Designing a minibinder against galactose oxidase

The target was galactose oxidase from Rotaria, possibly a single domain of it: MTRTRAAHTAILLSSGKVLVTGGETYPNVWASCEIYDPSTGKWNNVTSMTEERSSHTTTLLKSGKVLATGGYGNTRSWDSSEIYDPSTGKWNPSARLSKARVYHTATLLNSGKVLVIGGE

The starting binder was this 77-residue sequence: QSWEDLSPAERKVARALKAELEKAPSLSRRELRRVMRNAAQALKGEDLPPGDFTLNVEFRHGGRLRVRTFNVRIIDQ

Predicted starting complex, target first:
Amino acid sequence: MTRTRAAHTAILLSSGKVLVTGGETYPNVWASCEIYDPSTGKWNNVTSMTEERSSHTTTLLKSGKVLATGGYGNTRSWDSSEIYDPSTGKWNPSARLSKARVYHTATLLNSGKVLVIGGE
Amino acid sequence: QSWEDLSPAERKVARALKAELEKAPSLSRRELRRVMRNAAQALKGEDLPPGDFTLNVEFRHGGRLRVRTFNVRIIDQ
């Protein structure tokens, strides 16, 4: 990583690259994202999430897209989700949770749905 | 929150959470996160409908009857 982050997510994409999202370096929470390419050994910045998030989850969907859910920003916790599309390199808004959540779990079910449990 | 008032999907999630809660070594935040993760793994093969609900899960731990509340969302993307 080119930026020190805590409570970020790292997720293996279908391409074999690793997407790292958000996290925090006290007192800042980041929206920024980086991709690691193991074939080159290099990190590159990619488009930022729409919200700065730490203690959020990311889930690789069957489509190959990545769902980022909840987390804590600079001023509040989020009930929002957003989806990264590797083919466009962009984040787009997705479903809202009924409550803002941190420290939740998110799991891809065999059906392709995402099960979110818990949080504060 | 009686068992009879829960939908079939709610019962499946509640049962999985109860099982994991009862075998957890403690109810610390770290262990509760493991409970949630393990319950979700047990549910991976289920076809749960999209939904958003709150469960009050009763379970026995340390010889006592306890209750924990969980918010649950199932997202269809």

All structures and binding outcomes here were computed predictions rather than measurements.

We began with the binder mutant E10Q+D52E+N71Y+I75L, and predicted binding was improved. On the binder's second strand, Y71 kept a backbone hydrogen bond to target G118 and laid its ring against L97 and R101, a plausible source of the gain, though no swap was tested alone. E52, on the first strand, still hydrogen-bonded to target S98, L75 kept its backbone bond to target V114, and Q10 made no lasting contact. This became the parent sequence.

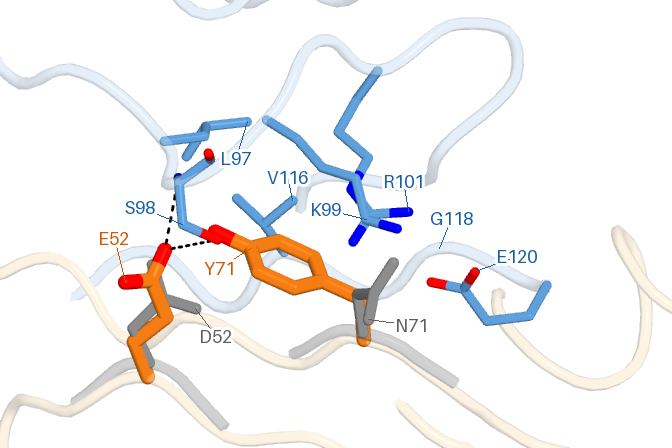
N71Y and D52E near target L97, S98 and R101, with old side chains gray, new ones orange and target residues blue. Dashes in these pictures mark polar contacts in a single prediction; a bond that most other predictions lack is treated as absent in the text.

With E46M+L75Y, the modelled interaction got weaker. Loop position 46 lost only a glancing contact. Y75 reached target L67 and V114, but binder E52 and R73 stopped packing against target S98 and L97, so the bulky ring may have disturbed its neighbors. We kept the parent sequence.

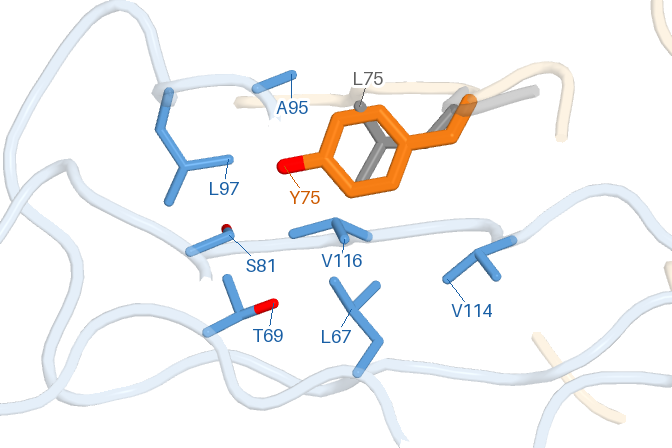
L75Y beside target L67 and V114.

A19V+F70N was predicted to be beneficial and became the parent sequence. Position 19, in the first helix, stayed clear of the target, while the second-strand swap gave up the phenylalanine's packing against target I117. A salt bridge from binder R29 to target E120 returned as T69 lost its backbone bond to that glutamate. These contacts did not readily explain the gain.

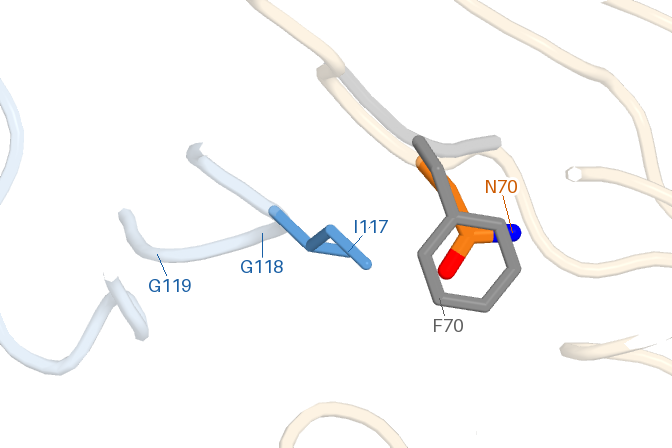
F70N near target I117 and G118.

Next, M36R+R37N+V72A+Q77E was predicted to diminish binding and was set aside. In the second helix, R36 still lay against target T105 and I117 and bonded to the backbone of Y103, but lost G118. N37 settled against target T105, A72 remained marginal, and terminal E77 added a hydrogen bond to target S63. Placing charges beside greasy I117 and L61 may have cost more than the new bonds returned.

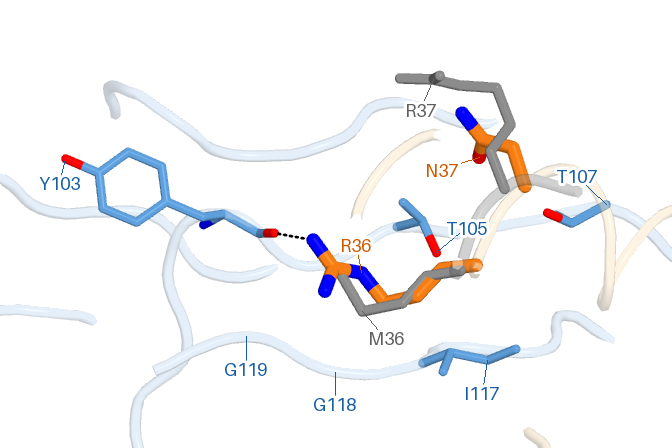
M36R and R37N near target Y103, T105 and I117.

For L32M+A42R, predicted binding was unchanged. Both positions lay in the second helix, and neither had a lasting target contact before or after. The parent sequence stood.

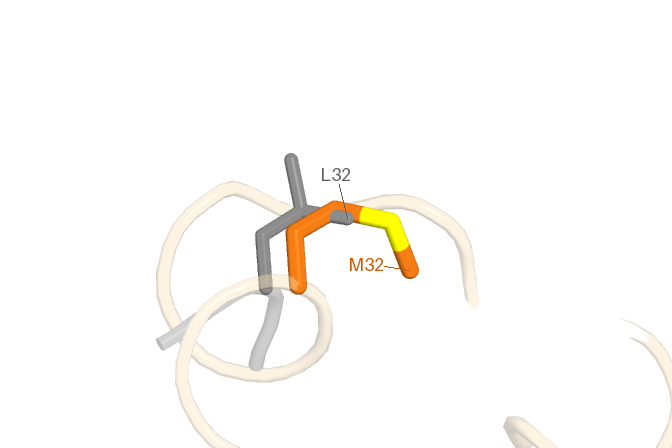
L32M, with no target residue close enough to draw.

R37L+E52D+Y71W+R73M was predicted to be strongly deleterious. L37 packed against target T105 and D52 gained a salt bridge to R101, but the binder shifted. Positions 71 and 73 lost their backbone bonds to target G118 and V116 and landed against L115 and K113 instead. Losing that strand pairing probably did the damage, and we discarded the mutant.

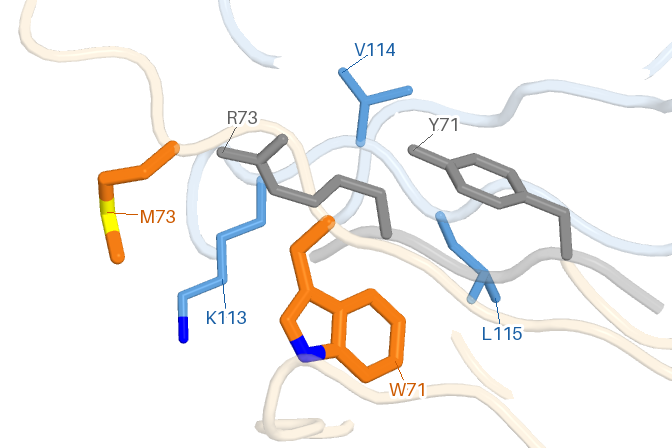
R73M and Y71W near target K113, V114 and L115, with the old binder laid onto the new pose.

Predicted binding was sharply reduced by A40I+Y71W, which was also dropped. The model could no longer place the binder reliably. In the second helix, the small A40 had rested against target T107, where isoleucine might not fit. Tryptophan at 71 had now appeared in two disrupted complexes, suggesting that it was too large for the tyrosine's site.

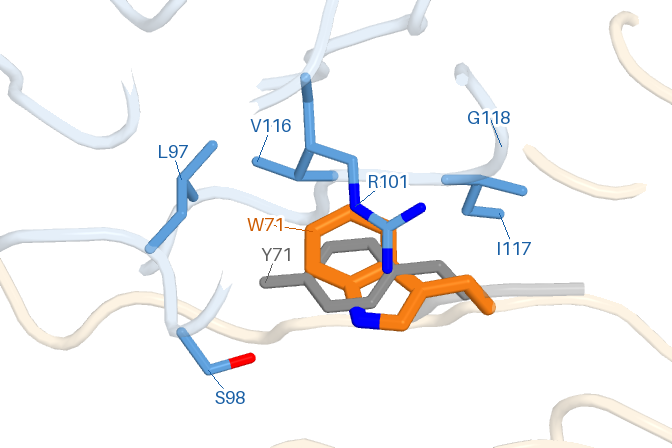
Y71W near target L97, R101 and G118.

A42R+Q77V was predicted to boost binding, and it became the parent sequence. R42 again made no lasting contact, while terminal V77 packed against target L61, as the glutamine had. Since A42R had been part of a neutral pair, valine was the likelier contributor, perhaps because a nonpolar side chain better suited that leucine.

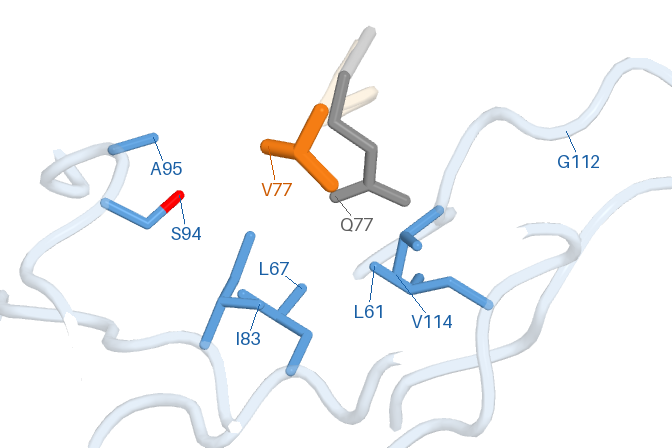
Q77V near target L61, L67 and I83.

The modelled interaction weakened with E52D+L75I, which restored two starting residues, so we left both behind. D52 held the side chain of target S98 but lost the bond to its backbone. I75 kept its backbone bond to target V114, yet lacked the packing against L97 that leucine made in the parent sequence. Branching close to the backbone may have left isoleucine less able to reach it.

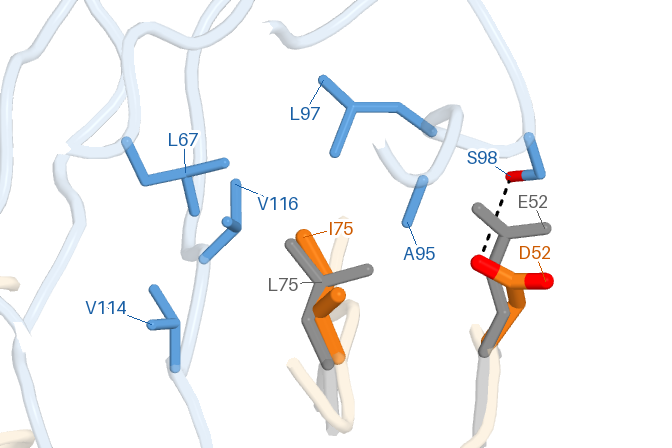
L75I and E52D near target L97, S98 and V114.

M36S+D47W was predicted to be neutral and was not carried forward. Serine still touched target T105 and I117, though not G118, and in the binder's loop, tryptophan gave up the salt bridge to target K113. Apparently neither the long methionine nor that charge pair was essential.

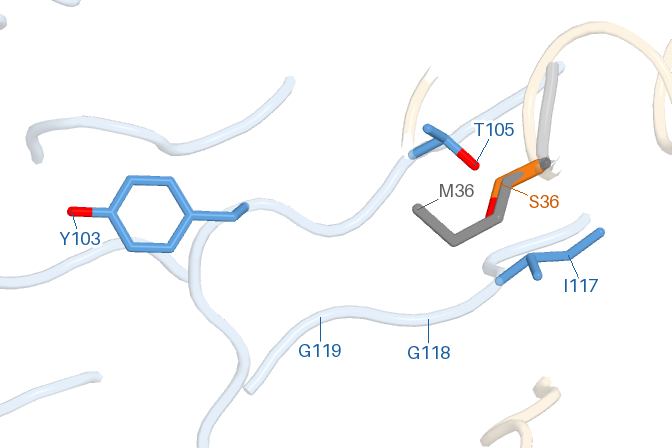
M36S near target T105, I117 and G118.

With L43R+I74G, predicted binding fell steeply, and we kept the parent sequence. No dependable binding arrangement emerged. L43 in the second helix and I74 on the second strand had both packed against target L115, with I74 also touching K113. Adding a charge and removing a side chain probably dismantled this hydrophobic cluster, and glycine may also have loosened the strand.

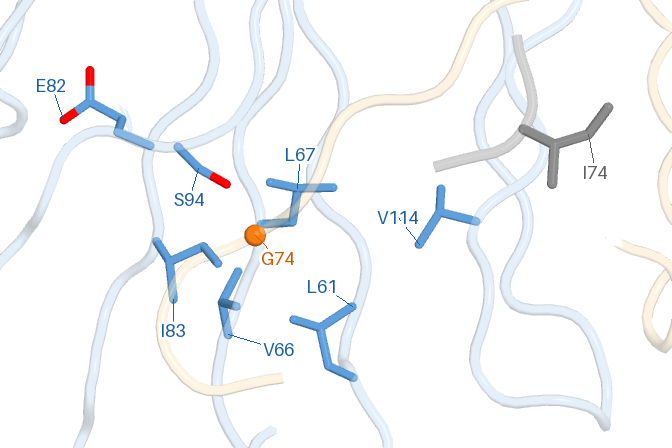
I74G laid onto the earlier design's pose, near target L67, I83 and V114.

K44R+R73F left predicted binding unchanged and was not adopted. At the end of the second helix, R44 preserved the backbone bond to target N110. F73 lost the hydrogen bond to target R96 but packed against L97, R101 and V116, and it kept the backbone pairing with V116. The added packing may have offset the lost bond.

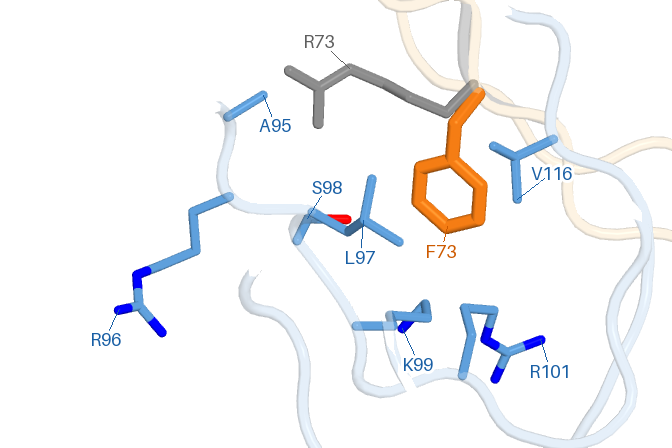
R73F near target R96, L97, R101 and V116.

E52I+L75Y was predicted to diminish binding greatly and was rejected. I52 still touched target S98, but its hydrocarbon side chain could not replace the glutamate's hydrogen bonds. Y75 packed against target L97 and V114. This loss was larger than with the earlier L75Y mutant, hinting that polarity at 52 mattered, although the backgrounds differed.

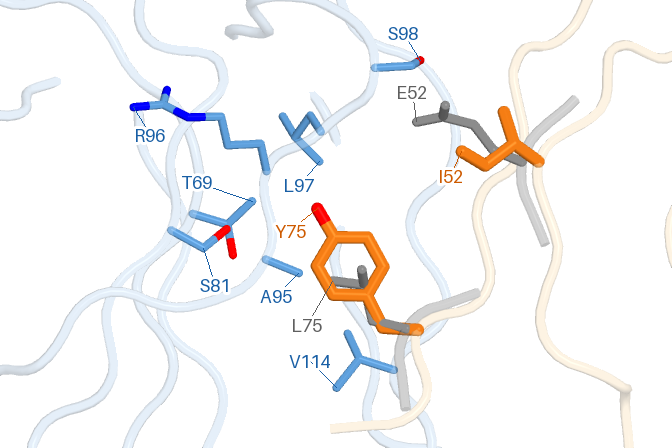
L75Y and E52I near target L97, S98 and V114.

The modelled interaction also got much weaker with P50S+Y71D, which we did not keep. In the loop, S50 hydrogen-bonded to target K113 where proline had packed. D71 gained a salt bridge to target K99 and retained the backbone bond to G118, but no ring now lay against R101. Binder D47, E52 and R73 lost contacts too. The new polar bonds seemed a poor trade for the packing of proline and tyrosine.

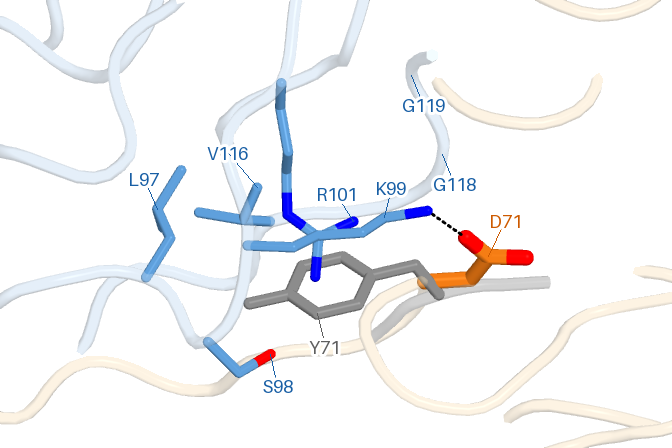
Y71D near target K99, R101 and G118.

For D47E+R73A, the predicted effect was neutral, and the parent sequence stayed. E47 lost the salt bridge to target K113. A73 gave up target R96 and L97 but held its backbone bond to V116. With both alanine and phenylalanine tolerated, the backbone at 73 appeared to matter more than the side chain.

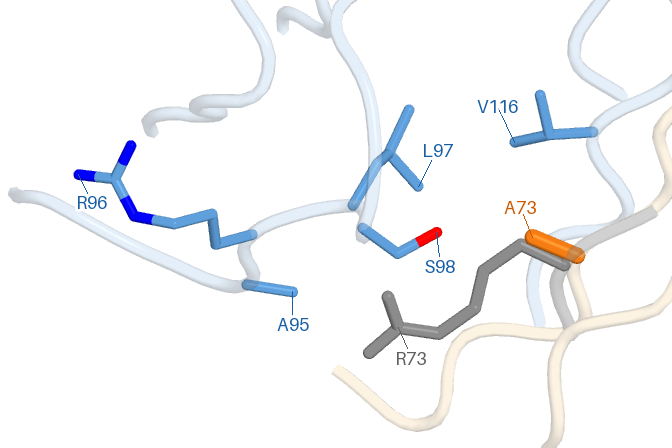
R73A near target R96, L97 and V116.

L48A+I74T was predicted to be deleterious and was set aside. In the loop, A48 only grazed target L109, where leucine had packed, and T74 kept target K113 but lost L115. Binder D47 and P50 also let go of K113. Smaller, less greasy side chains probably covered this hydrophobic patch less well.

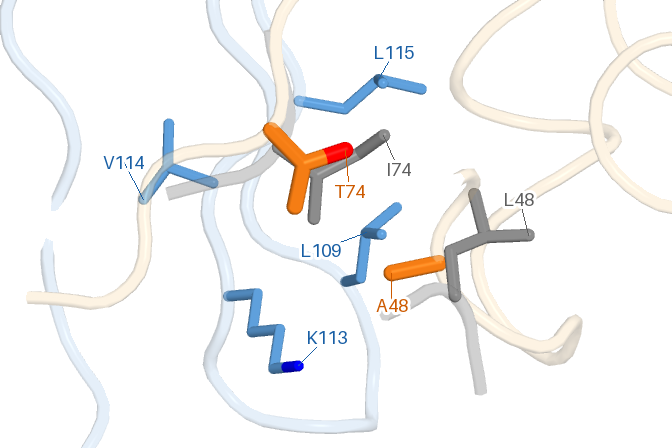
I74T and L48A near target L109, K113 and L115.

Under Q41I+K44L+L48M+P50A, predicted binding was greatly reduced, and the parent sequence was retained. The model found no convincing placement for the binder. Q41 had merely brushed target T107, whereas K44 had bonded to N110 through its backbone, and L48 and P50 had packed against L109 and K113. The helix end and loop may have lost their shape, but no single swap could be blamed.

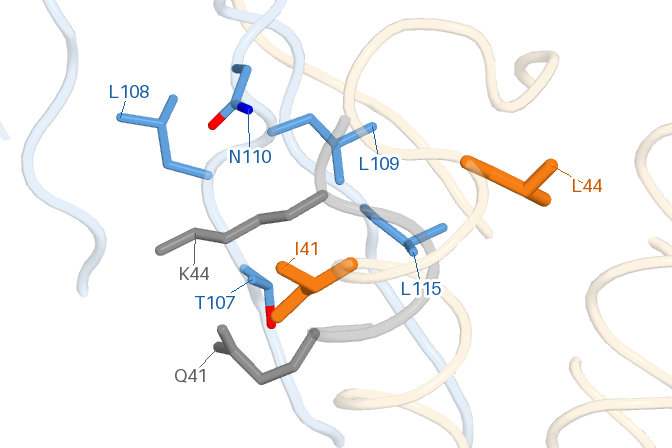
Q41I and K44L laid onto the earlier design's pose, near target T107, L109 and N110.

The best design was therefore the mutant that introduced A42R+Q77V, carrying E10Q+A19V+A42R+D52E+F70N+N71Y+I75L+Q77V overall. Its interface was modelled with confidence, and its predicted binding was much improved over the start.

Its sequence was: QSWEDLSPAQRKVARALKVELEKAPSLSRRELRRVMRNAAQRLKGEDLPPGEFTLNVEFRHGGRLRVRTNYVRILDV

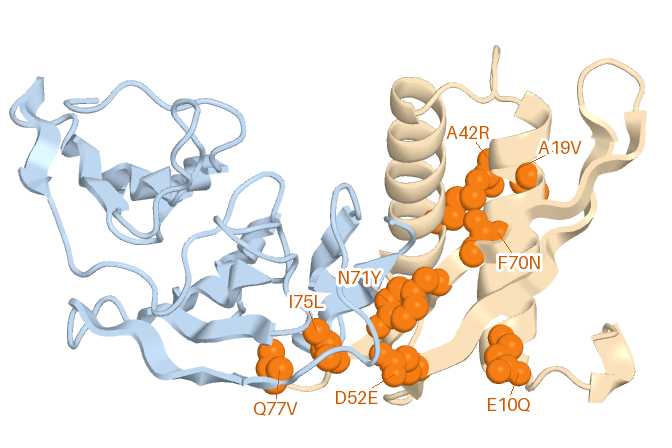
The final complex, with the target pale blue, the binder pale orange and side chains that differ from the start as orange spheres.

So what did this target want? The predictions favored a binder strand paired through positions 71, 73 and 75 with the backbone of target G118, V116 and V114. They favored tyrosine at 71 against target R101, leucine at 75 against L97, and glutamate at 52 bonding to S98. Elsewhere they favored nonpolar packing, with binder L43 and I74 on target L115, L48 on L109, P50 on K113, a small A40 on T107 and V77 on L61. The side chains at binder 47 and 73 were more forgiving, and 36 accepted serine.

Because swaps came in groups, the cautions were inferences. The predictions argued against tryptophan or aspartate at binder 71, tyrosine at 75, a nonpolar residue at 52, and shrinking or charging the residues that covered target L109 and L115. New hydrogen bonds and salt bridges did not rescue predicted binding in the mutants that lost the strand pairing or the tyrosine's packing.